The target was the RNA polymerase sigma-70 region 2 domain-containing protein from Chitinophaga tropicalis.

Target sequence: MICYFYTKQTGVLDIRHIYDEKDVLTRIAAGDEEAFSLLFNHYRNRIYTIAYKLTESAPLSEEILLDVFLKVWLKRERLSELEHFTAYLFTITRNHVFSTLKQLSLRRQAEDEVRLDEYLLQSSNTDYSLQEKYEHLNTRNITPTNS

Starting minibinder: SELDALFEEVVRLVRRKSGSRVVLSSSPVRYFEQAARRKGISREEAVADLRELVEALDAARSPEEVKEEVRRFAARYVLDSPRLLAVFLRILEA

Computed backbone of the complex, before any changes:
């Protein structure tokens, strides 16, 4: 079934914006790549914007966009079982963004600890306070994301 | 074409290095060229990017490394091409 979109500003039916989400999800479940492209076109700017607002990084946002839609593709046979696909999509987007930010924070924390340990070893085997290591760990304040 | 040969090599390396049985139903070259153009990436830079992917895949030591290299490359181009996204999703799911 073709759905028509009415644009209030122009007062004209614009058939170029026909998007039937139930039909698209059903076709995607059968492996229809053209239907998947329609889904992607419909959501990509909103998903990218969410990712960019949270990461402030174009490269990370592009990677998150790919990962989110890869997850959608892998779950494709179950998409029509979702009661609220849009809510599902934004949920996995938000969760993936937070998981990405958490991994970046943990990597930076591990790198800082290695550099501090190397500095301490170079200081003639003098033991340094664990307080300095603890201070560096306490500056990381990224809330864990669900997995 | 050079891009056709490079994409064939990407698929061949993905199959060899990860045990994938991926087969592309159509050539991704037109979609790749369009995505590069929309992103403002010159054809020369896009070809170089694809060559670098081939080299990275040839050096990869595990199926996980293969998928990570493909994922990183694809992420640069798929925002501007839904059809190219579909191609890379087939490669990555395998």
């Amino acid at each position: 079934m073709i759905c028509y979109f009415y644009t209030k500003q122009t007062g004209v039916l614009d058939i170029r914006h026909i998007y039937d989400e139930k039909d698209v999800l059903t076709r995607i479940a059968a492996g229809d790549e053209e239907a998947f492209s329609l889904l992607f076109n419909h959501y990509r700017n909103r998903i990218y914007t969410i990712a960019y607002k949270l990461t402030e990084s174009a490269p990370l946002s592009e990677e998150i966009l790919l990962d989110v839609f890869l997850k959608v593709w892998l779950k494709r046979e179950r998409l029509s079982e979702l009661e609220h696909f849009t809510a599902y999509l934004f949920t996995i987007t938000r969760n993936h963004v937070f998981s990405t930010l958490k991994q970046l924070s943990l990597r930076r924390q591990a790198e800082d600890e290695v550099r501090l340990d190397e500095y301490l070893l170079q200081s003639s085997n003098t033991d340094y306070s664990l307080q300095e290591k603890y201070e560096h760990l306490n500056t990381r304040n990224i809330t864990p994301t669900n997995s | 074409s050079e891009l056709d040969a490079l994409f064939e090599e990407v698929v061949r390396l993905v199959r060899r290095k990860s045990g994938s049985r991926v087969v592309l139903s159509s050539s991704p070259v037109r979609y790749f060229e369009q995505a590069a153009r929309r992103k403002g990436i010159s054809r020369e830079e896009a070809v170089a990017d694809l060559r670098e992917l081939v080299e990275a895949l040839d050096a990869a030591r595990s199926p996980e490394e293969v998928k990570e290299e493909v994922r990183r490359f694809a992420a640069r181009y798929v925002l501007d091409s839904p059809r190219l996204l579909a191609v890379f999703l087939r490669i990555l799911e395998a």

Every structure and binding effect described here was a computational prediction, not a measurement.

The first candidate had leucine in place of Lys39, and the predicted call was no difference. In the binder's second helix, the lysine had formed a salt bridge with the target's Glu62. Leucine made no lasting contact, and the binder's Leu79 and Leu92 each lost one. The bridge appeared dispensable, and the starting design was kept.

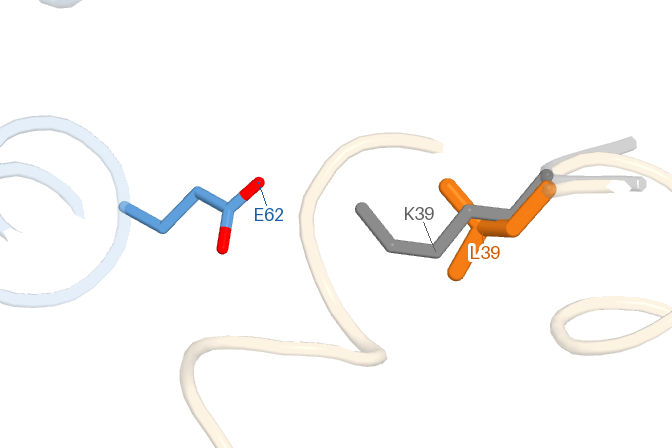
Leucine in place of Lys39 near the target's Glu62, with the old side chain gray, the new one orange and target residues blue. These views use one predicted model apiece and draw its polar contacts as dashes; the text counts only contacts that most of the models share.

Glutamate in place of Arg90 was logged as likely to bind far more loosely than the best design so far. From the binder's fifth helix, arginine had hydrogen-bonded to the target's Gly31 backbone, lain against Trp73 and paired with Glu33, despite the nearby positive charge of Arg76. The candidate had no reliable docked arrangement, perhaps because the new negative charge repelled Glu33.

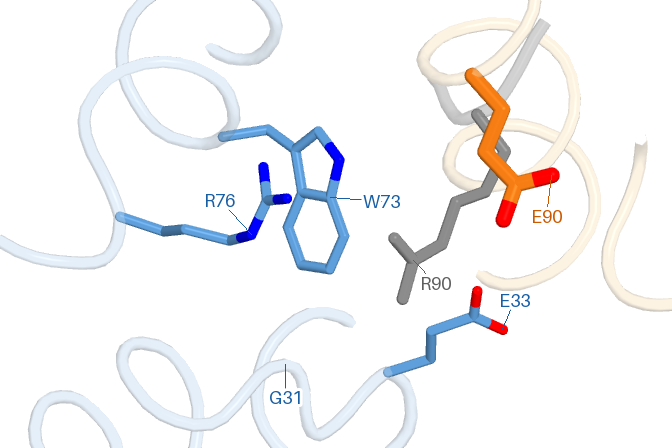
Glutamate in place of Arg90, with the target's Gly31, Glu33, Trp73 and Arg76.

With tyrosine in place of Leu89, computed affinity declined sharply. This fifth-helix leucine had rested against the target's Phe36, Leu70 and Trp73. Tyrosine kept those contacts, reached Leu66 and Phe69, and hydrogen-bonded to the backbone of Leu66 and Leu70. Elsewhere, the binder's Ala75 and Leu92 lost the target's Leu66, and its Leu79 traded Tyr48 for Phe40 and Glu62. The large ring may have gained its contacts by shifting the rest of the binder out of place.

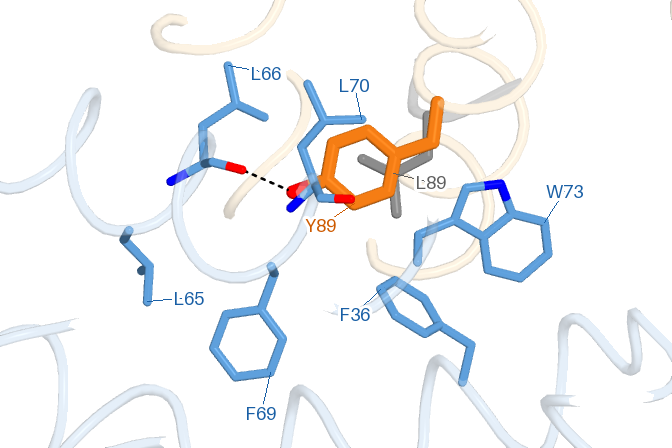
Tyrosine in place of Leu89, with the target's Phe36, Leu66, Phe69, Leu70 and Trp73.

Benchmarked against the best design so far, aspartate in place of Leu89 ranked far lower for predicted binding. No convincing complex emerged. Burying a carboxylate among the target's Phe36, Leu70 and Trp73 would strip away its water with little in return, which probably explained the loss.

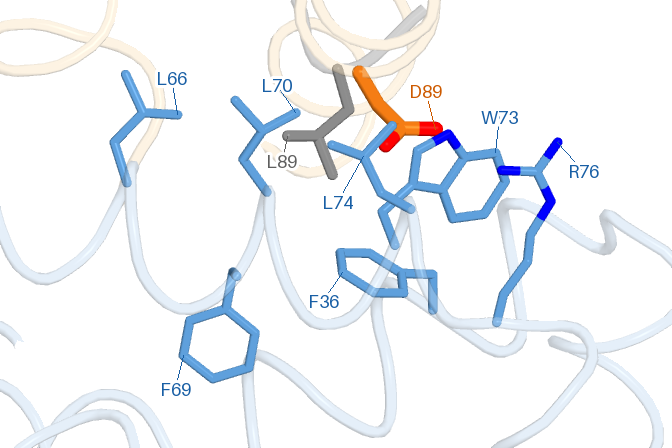
Aspartate in place of Leu89, overlaid on the earlier pose, with the target's Phe36, Leu70 and Trp73.

Glycine in place of Glu93 was logged next, and modelled affinity worsened greatly. Near the end of the binder's fifth helix, glutamate had hydrogen-bonded to the target's Trp73, touched that residue and Leu74, and formed a salt bridge with Arg76. With glycine, the binder's placement became uncertain. Removing the side chain ruled out its interactions and may also have frayed the helix.

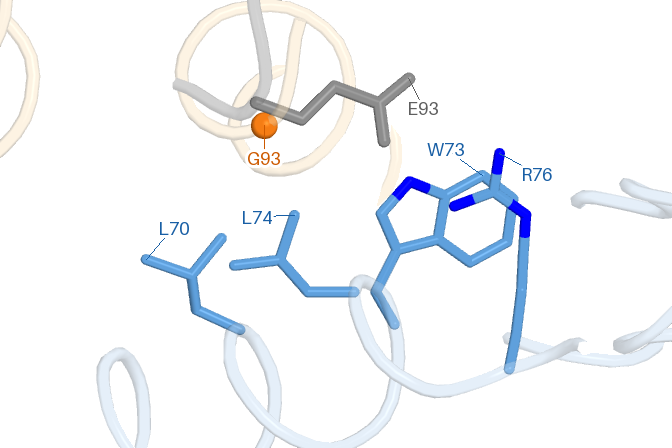
Glycine in place of Glu93, with the target's Leu70, Trp73, Leu74 and Arg76.

For methionine in place of Glu93, the predicted call was much worse. This candidate also lacked a dependable pose, although methionine is long and suits a helix. Together, the two replacements suggested that the position depended on the carboxylate's bonds to the target's Trp73 and Arg76. The starting design remained the best so far.

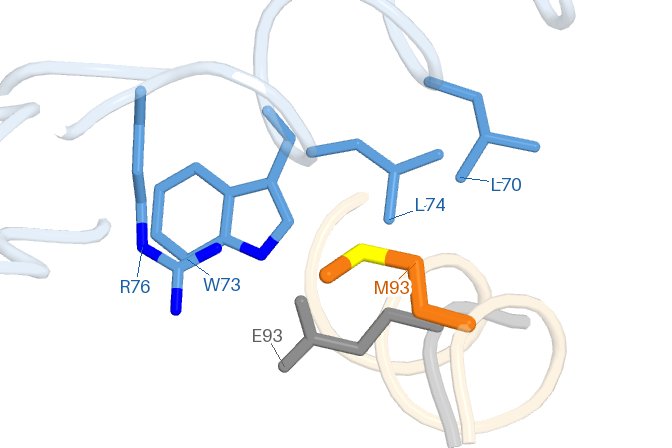
Methionine in place of Glu93, with the target's Leu70, Trp73, Leu74 and Arg76.

The candidate with tyrosine in place of Leu79 was predicted to bind far more tightly. In the binder's fourth helix, leucine had touched the target's Tyr48 and Leu65 while making a backbone hydrogen bond to Arg44. Tyrosine preserved all of this, lay against Arg44 and added a hydrogen bond to Asn45. Its broad ring plausibly covered this surface more fully. This became the best design so far, and Tyr79 was carried forward.

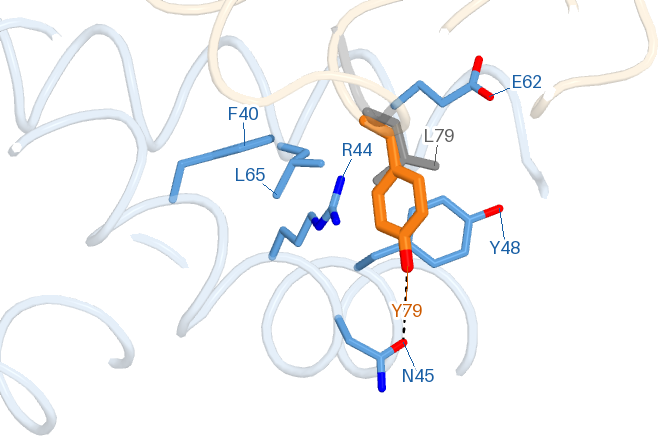
Tyrosine in place of Leu79, with the target's Arg44, Asn45, Tyr48 and Leu65.

In silico, aspartate in place of Leu85 brought a steep decline in affinity. The leucine, in the binder's fifth helix, had sat against the target's Phe36 and Phe40. The candidate could not be docked with confidence, presumably because a short, charged side chain was a poor partner for those rings.

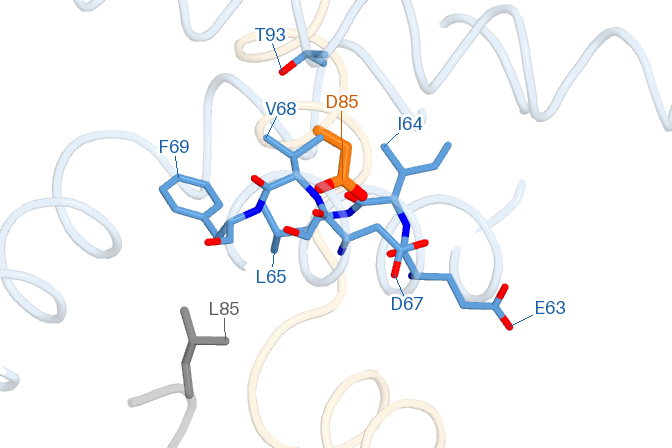
Aspartate in place of Leu85, overlaid on the earlier pose, with the target's Leu65, Asp67 and Phe69.

Serine in place of Leu85 ranked far below the best design so far for predicted binding. Again no trustworthy pose was found. Since serine is neutral, charge alone could not explain this position's sensitivity. Losing the nonpolar cover over the target's Phe36 and Phe40 seemed to be enough.

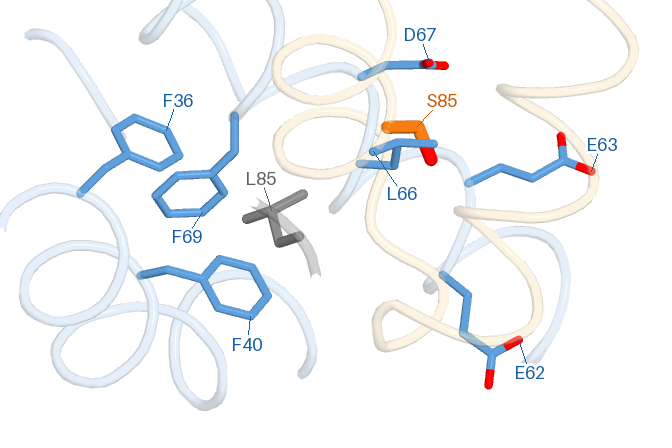
Serine in place of Leu85, overlaid on the earlier pose, with the target's Phe36, Phe40 and Phe69.

With lysine in place of Leu85, the logged prediction was greatly worsened affinity. The binding arrangement was unresolved here too. Lysine offered a long hydrocarbon stem, but its charged tip needs water or a partner. All three replacements pointed to a need for hydrophobic bulk beside the target's phenylalanines, and Leu85 stayed.

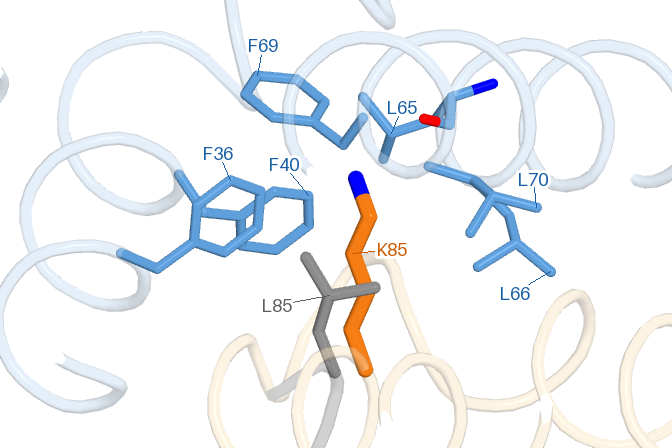
Lysine in place of Leu85, overlaid on the earlier pose, with the target's Phe36, Phe40 and Phe69.

Valine in place of Leu89 drew a predicted call of better. It retained leucine's contacts with the target's Phe36, Leu70 and Trp73, and the binder's Leu85 now also reached Phe69. A smaller nonpolar side chain may have let the helix settle closer, consistent with the losses seen for bulky tyrosine and charged aspartate. This candidate, with Tyr79 and Val89, became the best design so far.

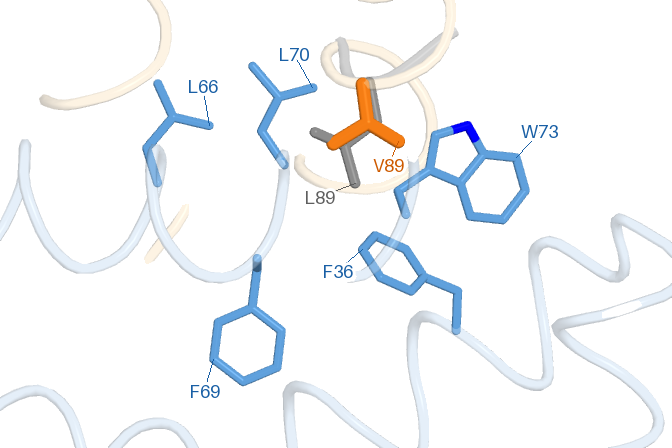
Valine in place of Leu89, with the target's Phe36, Phe69, Leu70 and Trp73.

Methionine in place of Ala86 was logged as likely on par with the best design so far. The fifth-helix alanine had touched only the target's Glu33, whereas methionine extended to Phe36 and Trp73 as well. However, the binder lost hydrogen bonds from Ser25 to the target's Glu33 and from Arg90 to its Gly31 backbone. Gains and losses may have cancelled, and alanine was kept.

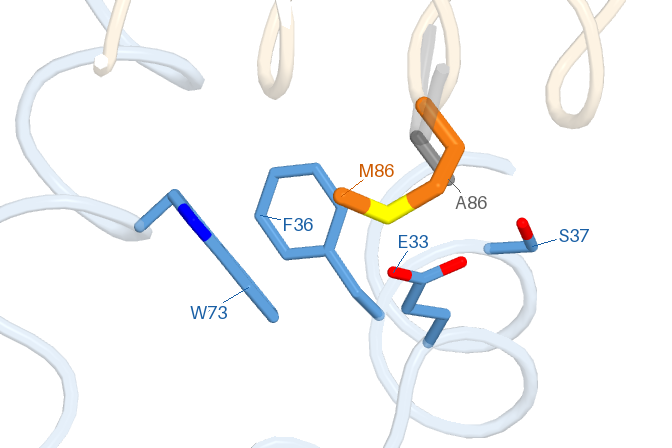
Methionine in place of Ala86, with the target's Glu33, Phe36, Ser37 and Trp73.

With leucine in place of Arg90, computed affinity stayed about level. Leucine still lay against the target's Glu33 and Trp73, without arginine's salt bridge, its bond to Gly31 or its like charge near Arg76. The binder's Arg83 gained a salt bridge to the target's Glu34, while its Ser25 lost the bond to Glu33. A positive charge therefore seemed optional here, and the earlier glutamate had more likely suffered from its negative one. The replacement was not adopted.

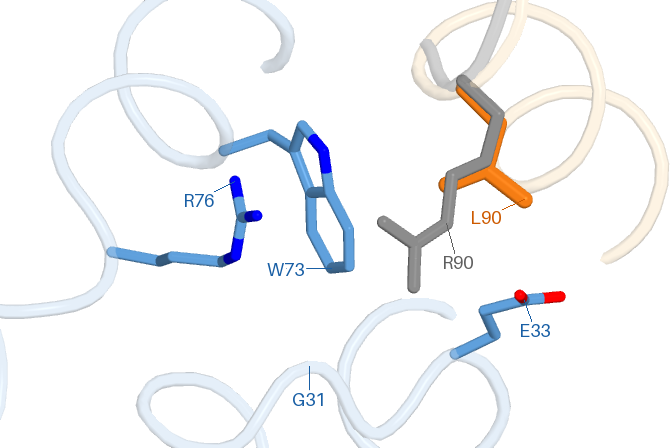
Leucine in place of Arg90, with the target's Gly31, Glu33, Trp73 and Arg76.

Against the best design so far, alanine in place of Leu92 ranked far lower for predicted binding. From the fifth helix, leucine had spanned the target's Leu66 and Leu70, but alanine reached only Leu70. The binder's Ser25 also lost its bond to Glu33, though the previous two candidates had tolerated that. Reduced hydrophobic bulk was the likelier cause, even if the Leu66 contact alone could not explain it, having also vanished in the first candidate.

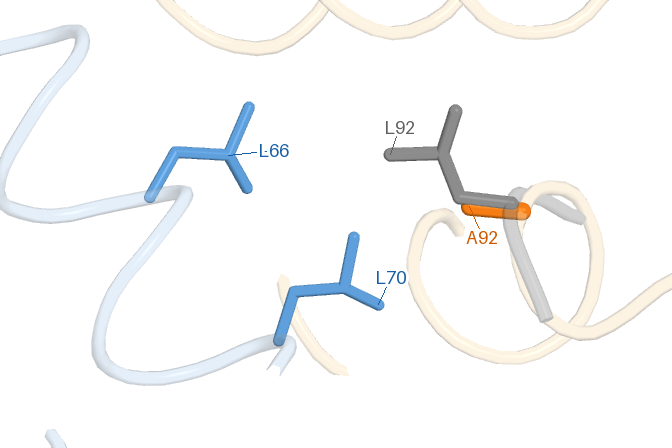
Alanine in place of Leu92, with the target's Leu66 and Leu70.

Isoleucine in place of Val78 was logged with predicted affinity maintained. The fourth-helix valine had touched the target's Leu66, and isoleucine added Phe40 and Leu65. The contacts did not reveal why this extra reach brought no benefit. Valine remained.

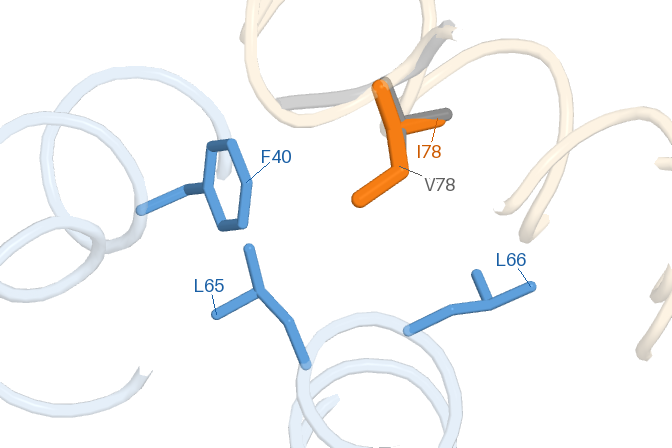
Isoleucine in place of Val78, with the target's Phe40, Leu65 and Leu66.

For phenylalanine in place of Tyr79, the predicted call was no difference. The ring still lay against the target's Arg44, Tyr48 and Leu65, and the backbone bond to Arg44 survived. Only the hydrogen bond to Asn45 disappeared, suggesting that tyrosine's advantage over leucine had come mainly from the ring rather than the hydroxyl. Tyrosine was retained.

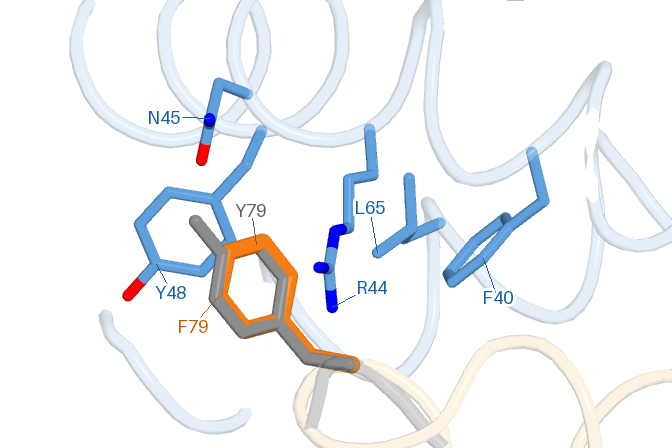
Phenylalanine in place of Tyr79, with the target's Arg44, Asn45, Tyr48 and Leu65.

The best design overall had tyrosine in place of Leu79 and valine in place of Leu89. Its interface was modelled with confidence, and its predicted binding was far better than that of the starting design.

Final sequence: SELDALFEEVVRLVRRKSGSRVVLSSSPVRYFEQAARRKGISREEAVADLRELVEALDAARSPEEVKEEVRRFAARYVYDSPRLLAVFVRILEA

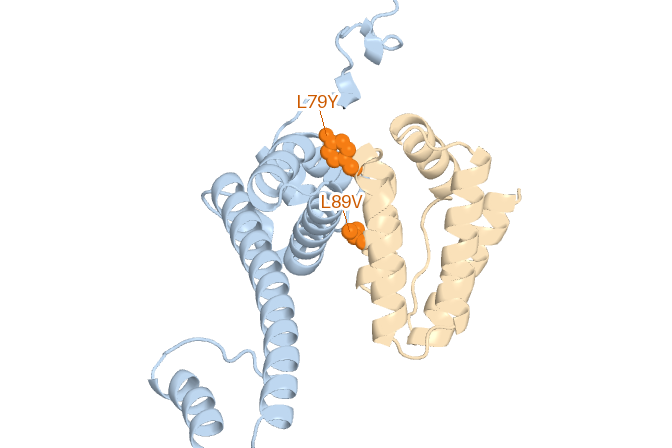
The final complex, with the target pale blue, the binder pale orange and the side chains at replaced positions 79 and 89 as orange spheres.

The predictions favored a closely fitted nonpolar face on the binder's fourth and fifth helices. They preferred an aromatic ring at binder position 79 against the target's Arg44, Tyr48 and Leu65, leucine at 85 against Phe36, Phe40 and Phe69, compact valine at 89 against Phe36, Leu70 and Trp73, and leucine at 92 across Leu66 and Leu70. Glutamate at 93, bonded to the target's Trp73 and Arg76, appeared to be a key polar anchor. The binder's Arg71 bridged to the target's Glu63 and Asp67, but its importance went untested.

Binder positions 39 and 90 tolerated leucine, and slightly larger isoleucine at 78 or longer methionine at 86 added contacts without predicted gain. The predictions argued against polar or charged side chains at 85, a bulky ring or an acid at 89, negative charge at 90, shrinking 92 to alanine, and giving up the carboxylate at 93.